The target was a PIN domain-containing protein from Burkholderiales.

Target sequence: MTPAEAGRAVVLDTNVALDLLLFQDPRTAELQQALAQGRLHWLVLPGMRAEFARVLDYPHLQAWRQSHGRSADAALAAFDAASRTVQAVPSVAVRCSDPDDQPFIDLAVAHRALLLSKDRAVLATRTRLAALGVDVLQQLLTKRHAGAALHGVEDHVKLAHCSYM

Starting minibinder: MVKLEDHMSKEDIEALKKVIKFWKEKGRLPSKKELIKLLKIEPKDFDKKIFFRMLYHYFNELEKLNEIEDKDLKEFIKFFKEEMRKNQ

Folding the sequences together gives this model.
């Protein structure tokens, strides 16, 4: 990415990444299109890829994958094709009560990213993250979220209630 | 149950039956610690949110088939989806 300013950084927690790449949840369709069109750039740290790989082999996900004919290798290939690995970033003062989710917050702050998470511990930090240029959403519902999220808004709380997931 | 074996692994069917039994006895979803005990899984190999996300997807698939006749399963799916909505 050079000075073209093509799109905004997005950070996905592991459950959102699973919905996108393994479960192929129809509610991730706008996210999928935004990534494919370059409107969002999915940033990851190496540890986030390692976590995604590890959880694919949890016994119940392994069983789910086998019953649906979906390989871990295919999911990891899709992860690598859709994401960009970036350098480690400093930890920030805004703390998530779940320490396993802190790297997603740290990365999102460093890049002023859109952060997609349904995790209650992450959502509890939303107001403090907005002050740091990070917009937290449960789900990307429209193309305007990709553009409007650059300004940080309370509106995404109302849009999250439209989903019956 | 309408031939869950055609749609779910044996391991996941057994896990679901244990969760439904817990729900019938307690009126709520199990905690992470309770799930680890119920399912006899090592804590390092288990994440409650991922497990419930997997169940959510199984239930969406089963509901599309419109073949669920077991009343306990129907009621649990309704309860479970409302709980997932409240806790996300």
């Amino acid at each position: 990415m050079t000075p073209a300013e093509a799109g905004r950084a997005v950070v996905l927690d592991t459950n959102v990444a699973l919905d996108l790449l393994l479960f192929q949840d129809p509610r991730t369709a706008e996210l999928q299109q935004a990534l494919a069109q370059g409107r969002l750039h999915w940033l990851v740290l190496p540890g986030m890829r390692a976590e995604f790989a590890r959880v694919l082999d949890y016994p119940h996900l392994q069983a789910w994958r086998q019953s649906h004919g979906r390989s871990a290798d295919a999911a990891l290939a899709a992860f690598d094709a859709a994401s960009r690995t970036v350098q480690a970033v400093p930890s920030v003062a805004v703390r998530c009560s779940d320490p396993d989710d802190q790297p997603f917050i740290d990365l999102a702050v460093a890049h002023r990213a859109l952060l997609l998470s349904k995790d209650r511990a992450v959502l509890a930090t939303r107001t403090r993250l907005a002050a740091l240029g990070v917009d937290v959403l449960q789900q990307l519902l429209t193309k305007r979220h990709a553009g409007a999220a650059l300004h940080g808004v309370e509106d995404h709380v109302k849009l999250a209630h439209c989903s019956y997931m | 149950m309408v031939k869950l074996e055609d749609h779910m692994s044996k391991e996941d069917i057994e896990a679901l039956k244990k969760v439904i039994k817990f729900w019938k006895e307690k009126g709520r979803l199990p905690s992470k610690k309770e799930l680890i005990k119920l399912l006899k899984i090592e804590p390092k190999d288990f994440d409650k949110k991922i497990f419930f996300r997997m169940l959510y997807h199984y239930f969406n698939e089963l509901e599309k088939l419109n073949e669920i006749e077991d009343k306990d399963l129907k009621e649990f799916i309704k309860f479970f989806k409302e709980e997932m909505r409240k806790n996300q």

Every effect described here rested on a model's assessment of a predicted interface, so structures and outcomes were computed, not measured.

## Design 1

The first mutations to the binder were Glu11Lys, in helix 1, and Ile41Val, in a loop. Glu11 had only grazed the target's His60 and Ala63, and Ile41 its His60. The design ranked higher and became the working design. Lys11 lay against target Pro59, His60 and Ala63, while Val41 stayed peripheral. Lysine's long side chain plausibly added packing, though neither mutation was tested alone.

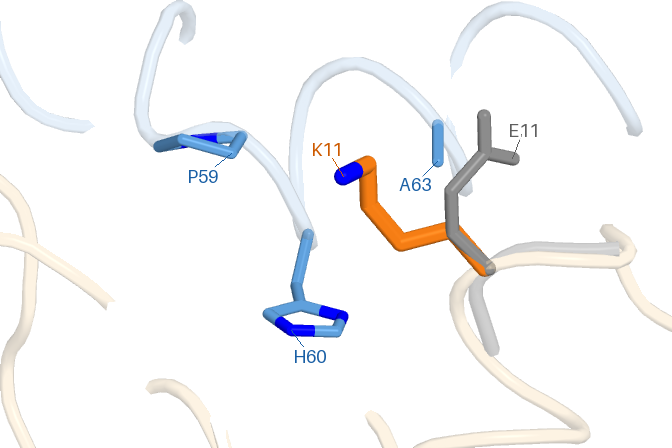
Glu11Lys, with the old side chain gray, the new one orange, and target Pro59, His60 and Ala63 blue. The close-ups each come from a single predicted structure, whose polar contacts are dashed; only those that persist from model to model count as bonds in the text.

## Design 2

Lys49Tyr and Arg53Lys changed helix 3, where Lys49 had formed salt bridges with target Asp98, Asp101 and Asp119, and Arg53 with Asp19 and Asp25. Predicted affinity was lower, and both were dropped. Lys53 kept both bridges, but Tyr49 traded its own for contact with target Asn15 and Asp19. Either tyrosine's bulk or the loss of arginine's broad charged tip may have hurt.

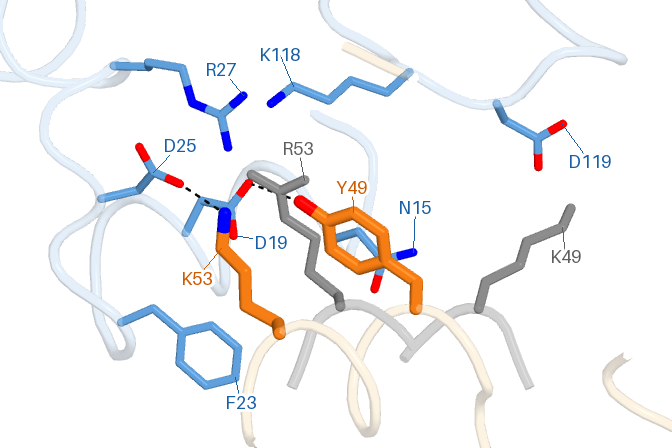
Arg53Lys and Lys49Tyr with target Asn15, Asp19, Asp25 and Asp119.

## Design 3

Next came His57Tyr and Tyr58Phe in helix 3, with Gln88Arg at the C-terminus. His57 had hydrogen-bonded to target Asp19 and rested against Phe23 and Asp25. Binder Tyr58 had touched target Trp64 and His68, and Gln88 target Lys118 and Tyr164. This design ranked far lower and was discarded. Both new rings kept their partners, and Arg88 moved to target Arg120. Binder Ser9 and Lys11 lost packing, which may have contributed.

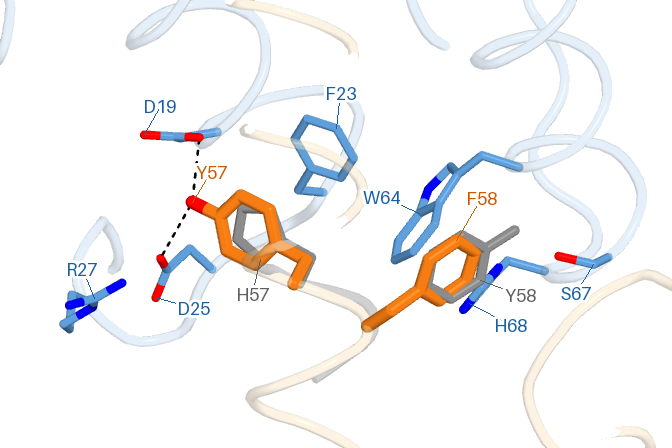
His57Tyr and Tyr58Phe beside target Asp19, Phe23, Asp25, Trp64 and His68.

## Design 4

Val41Ser altered a residue that skimmed target His60, and His57Leu replaced a hydrogen-bond partner of target Asp19. By the model, binding was far less likely, so neither was kept. Ser41 had no stable contact, and Leu57 met target Phe23 and Trp64. Leucine cannot hydrogen-bond through its side chain, probably a drawback beside aspartates.

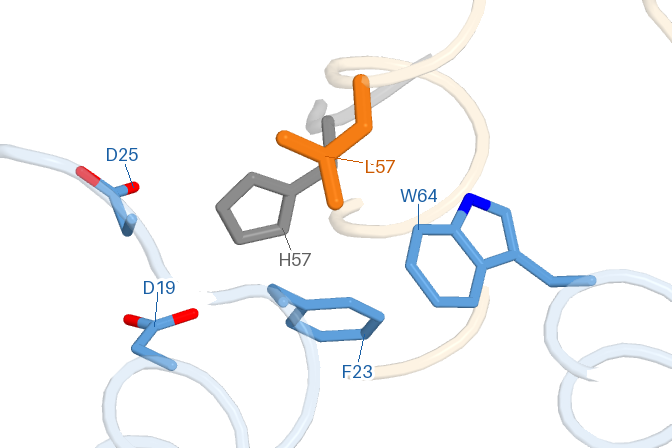
His57Leu with target Asp19, Phe23, Asp25 and Trp64.

## Design 5

His57Pro replaced the same histidine, and Gln88Tyr the terminal residue lying against target Lys118 and Tyr164. The pair ranked far lower and was rejected. The model could not place the binder reliably. Proline lacks a backbone amide hydrogen and may have distorted helix 3.

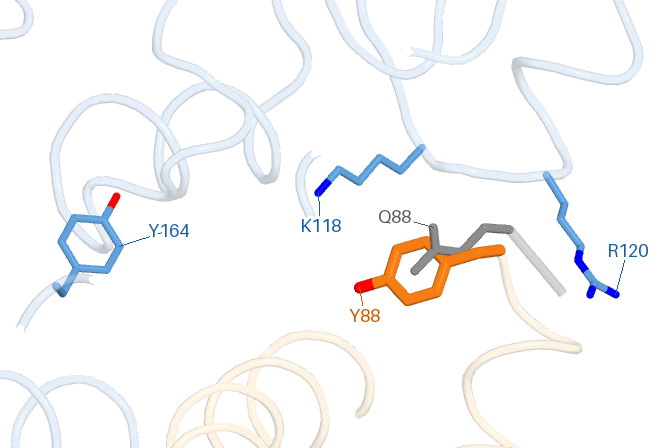
Gln88Tyr with target Lys118, Arg120 and Tyr164.

## Design 6

This design combined Lys11Gln, Met54Asn and Tyr58Trp. Met54, in helix 3, had nestled among target Phe23, His60, Leu61 and Trp64, with binder Lys11 also touching His60 and binder Tyr58 also touching Trp64. Predicted affinity was far lower, and the working design stood. No dependable binding arrangement emerged. A short, polar asparagine would probably fill that largely hydrophobic site poorly, though its effect was not isolated.

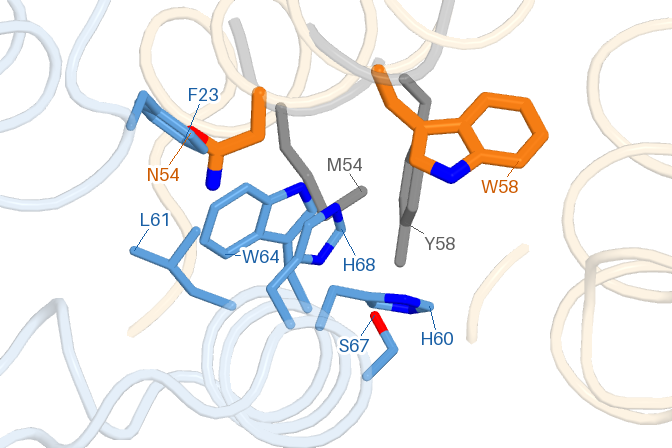
Met54Asn and Tyr58Trp, overlaid on the earlier design's pose, with target Phe23, His60, Leu61 and Trp64.

## Design 7

Ser9Asp and Lys11Ser changed two residues that leaned on target Ala63, Ser9 from a loop. The ranking was about the same, and neither was adopted. Asp9 kept that contact, while Ser11 only brushed target His60 and Ala63. Lysine's packing therefore seemed dispensable, at least alongside Asp9.

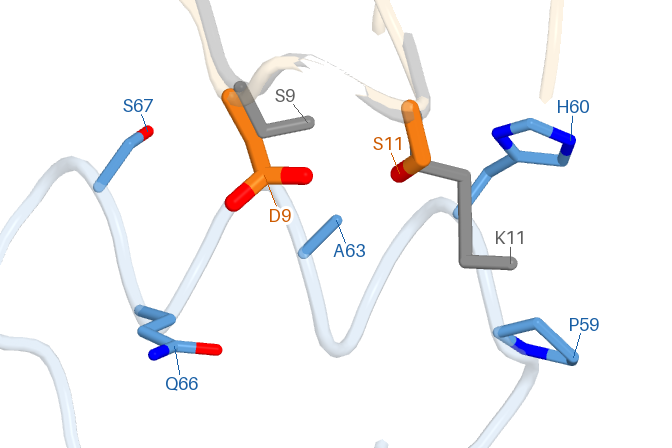
Lys11Ser and Ser9Asp near target Pro59, His60 and Ala63.

## Design 8

Asp12Met replaced a helix 1 residue hydrogen-bonded to target His60, and Arg53Tyr the arginine bridging target Asp19 and Asp25. The result ranked far lower and was set aside. Met12 touched His60 without the bond. Tyr53 hydrogen-bonded to target Asp19 and Lys118, but a neutral ring was probably a poor substitute for a positive charge there.

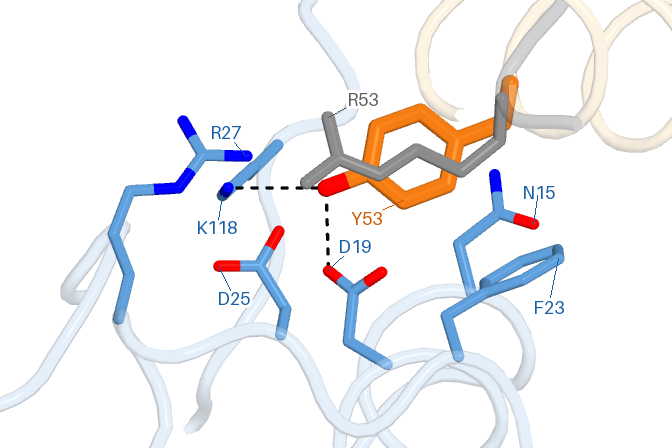
Arg53Tyr among target Asp19, Phe23, Asp25 and Lys118.

## Design 9

Lys49Tyr returned with Arg53Val, again changing both residues paired with target aspartates. The model found binding far less likely, and the working design stayed. Tyr49 touched target Asn15, and Val53 target Phe23. Design 2, differing only in having lysine at 53, had suffered less, suggesting that a long, positive side chain mattered there.

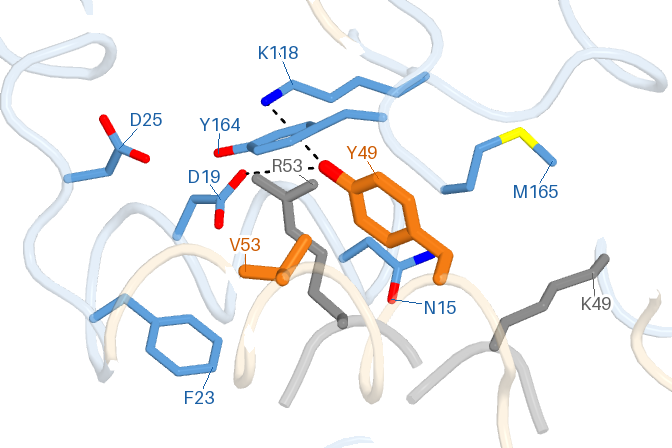
Arg53Val and Lys49Tyr with target Asn15, Asp19, Phe23 and Asp25.

## Design 10

Here Asp45Trp joined Tyr58Ser and Gln88Arg. Loop residue Asp45 had grazed the target's Tyr58 and Pro59, the binder's own Tyr58 had covered target Trp64 and His68, and Gln88 had touched target Lys118. Predicted affinity came out far lower, and none was retained. Trp45 gained packing against target Arg54 and Tyr58. However, Ser58 offered only a hydrogen bond to target Trp64, and Arg88 approached target Arg27 and Lys118. Lost aromatic packing and charge repulsion were both plausible costs.

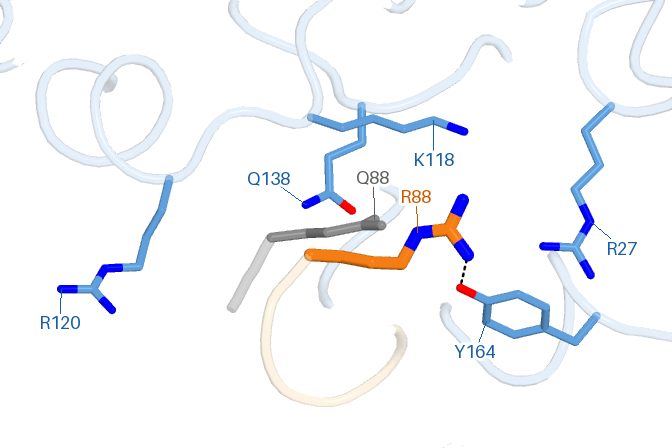
Gln88Arg with target Arg27, Lys118 and Arg120.

## Design 11

His57Tyr and Gln88Arg revisited the residues touching target Asp19 and Lys118, respectively. The design ranked lower and was dropped. Tyr57 hydrogen-bonded to target Asp19, Asp25 and Tyr164, but binder Arg53 lost its bridge to Asp25, and binder Met54 its contact with target Phe23. The larger ring may have crowded its neighbours. Design 3, which added only Tyr58Phe, had fallen further, suggesting that the hydroxyl at binder position 58 helped in this background.

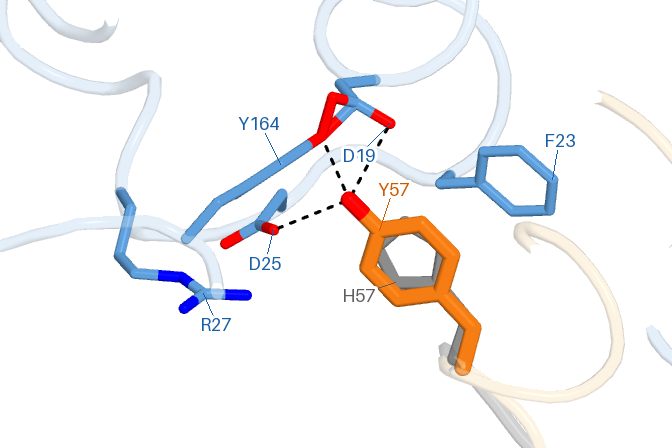
His57Tyr beside target Asp19, Phe23, Asp25 and Tyr164.

## Design 12

Lys44Glu and Phe46Gly changed two loop residues that scarcely reached the target's Tyr58. Binding became far less likely, by the model, and both were discarded. The binder's placement was uncertain, so contacts offered no explanation. Swapping a large ring for flexible glycine may have loosened the loop leading into helix 3.

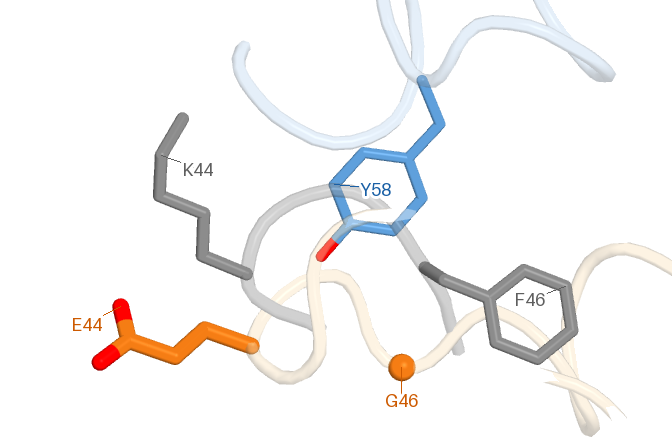
Lys44Glu and Phe46Gly, overlaid on the earlier design's pose, with target Tyr58.

## Design 13

Lys11Glu, Glu61Asp and Gln88Arg came together. Glu61, in helix 3, had hydrogen-bonded to target His68, Lys11 had lain across target His60, and Gln88 against target Lys118. The trio ranked far lower and was not kept. All three new residues made only glancing contact. Aspartate, one carbon shorter than glutamate, probably could not reach His68 well.

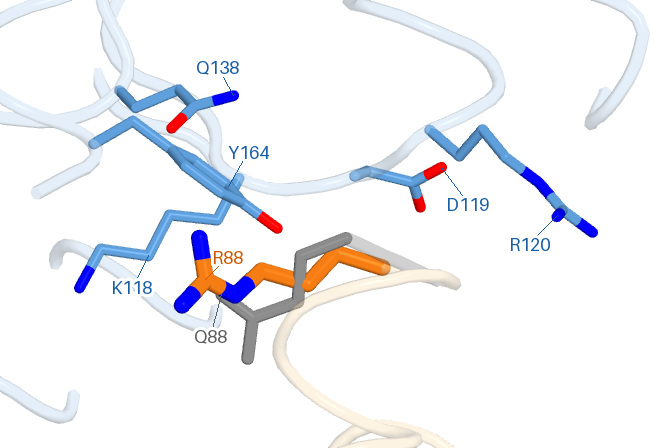
Gln88Arg near target Lys118, Asp119, Arg120 and Gln138.

## Design 14

His57Trp and Tyr58Trp enlarged the rings facing target Phe23 and Trp64, while Arg85Leu changed a helix 4 residue touching target Met165. Predicted affinity was far lower, leaving the working design unchanged. The model found no convincing way to dock the binder. Two adjacent tryptophans may have been too bulky.

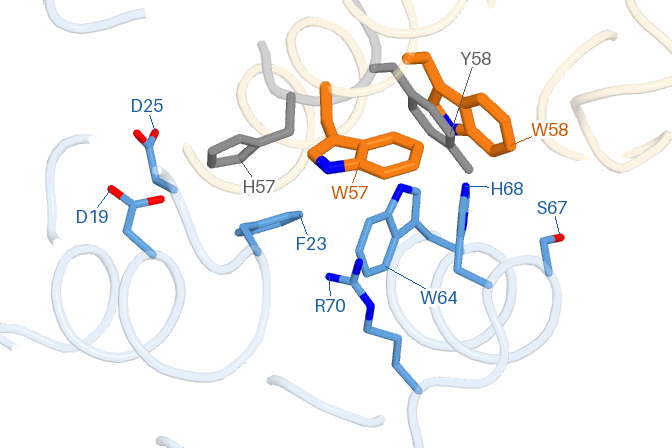
His57Trp and Tyr58Trp with target Asp19, Phe23, Trp64 and His68.

## Design 15

Asp12Asn came with two loop mutations, Lys40Gly and Asp45Glu. Asp12 had hydrogen-bonded to target His60, Lys40 had no lasting contact, and Asp45 had skimmed target Tyr58 and Pro59. This combination ranked higher and became the working design. Asn12 packed against His60 and hydrogen-bonded to both its side chain and its backbone, while the loop residues gained no contacts. An amide can donate as well as accept hydrogen bonds, a plausible benefit, though the three mutations were not separated.

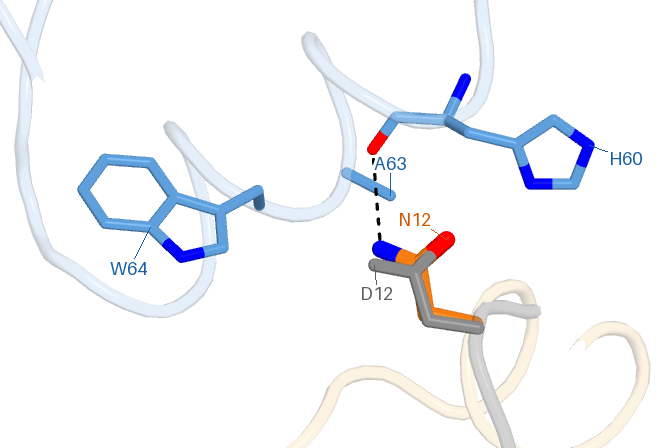
Asp12Asn beside target His60, Ala63 and Trp64.

## Design 16

Lys44Asn changed a residue grazing target Tyr58, and Lys49Ala the partner of target Asp98, Asp101 and Asp119. Predicted affinity hardly moved, and neither was adopted. Asn44 stayed marginal, and Ala49 merely brushed target Asn15. The three salt bridges seemed expendable, perhaps because water competed for those charges. Losing them was therefore an unlikely explanation for designs 2 and 9.

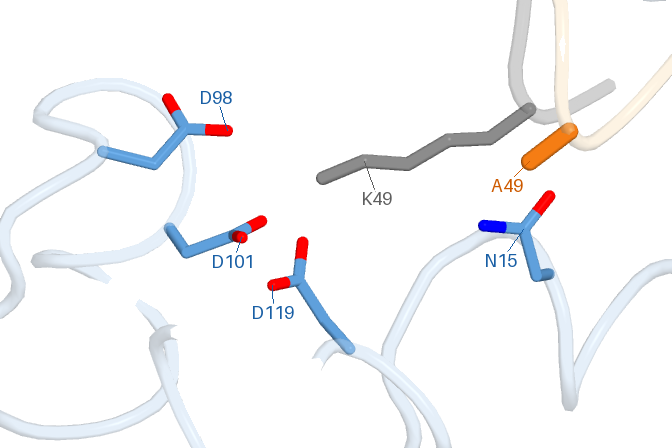
Lys49Ala with target Asn15, Asp98, Asp101 and Asp119.

## Design 17

Lys44Leu and Gln88Tyr altered two fringe residues, Lys44 near target Tyr58 and Gln88 now only skirting target Lys118 and its neighbours. The design ranked about level and was not carried forward. Leu44 remained peripheral, and Tyr88 settled against Lys118, while binder Arg53 lost packing against target Asp19. These changes may have been minor or cancelled out.

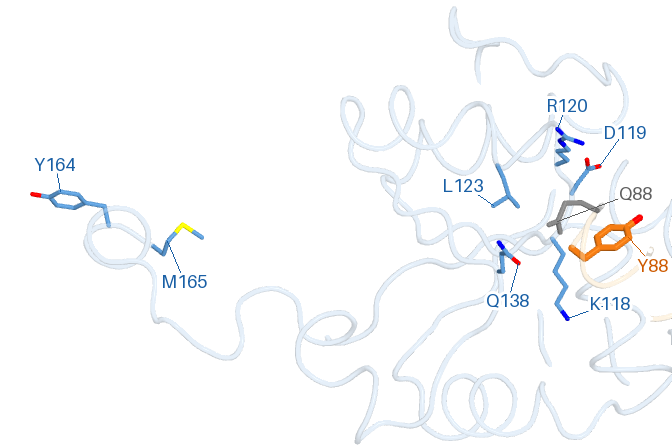
Gln88Tyr with target Lys118, Asp119, Arg120 and Tyr164.

## What the predictions favored

The best overall was design 15, which ranked far higher than the start and carried Glu11Lys, Asp12Asn, Lys40Gly, Ile41Val and Asp45Glu.

Final sequence: MVKLEDHMSKKNIEALKKVIKFWKEKGRLPSKKELIKLLGVEPKEFDKKIFFRMLYHYFNELEKLNEIEDKDLKEFIKFFKEEMRKNQ

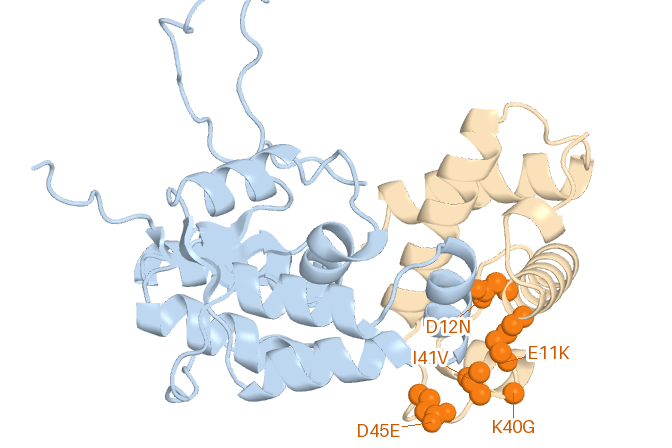
The final complex, with the target pale blue, the binder pale orange and side chains differing from the start as orange spheres.

Binder helix 3 carried most of the modelled interface, although grouped mutations left individual preferences as inferences. Facing target Asp19 and Asp25, the predictions favored a positive arginine at 53 and a compact, hydrogen-bonding histidine at 57. They favored hydrophobic Met54 among target Phe23, Leu61 and Trp64, tyrosine at 58 against target Trp64 and His68, and glutamate's reach at 61. Binder Ile50 and Phe51 added nonpolar packing but were never varied.

Around target His60, the preferred design offered an amide at binder position 12 and lysine at 11, though that lysine seemed replaceable, as did Lys49. The predictions argued against combinations that replaced binder Arg53 or His57, made 54 polar, resized 58, shortened 61, put arginine at 88 near the target's positive residues, or paired glutamate at 44 with glycine at 46.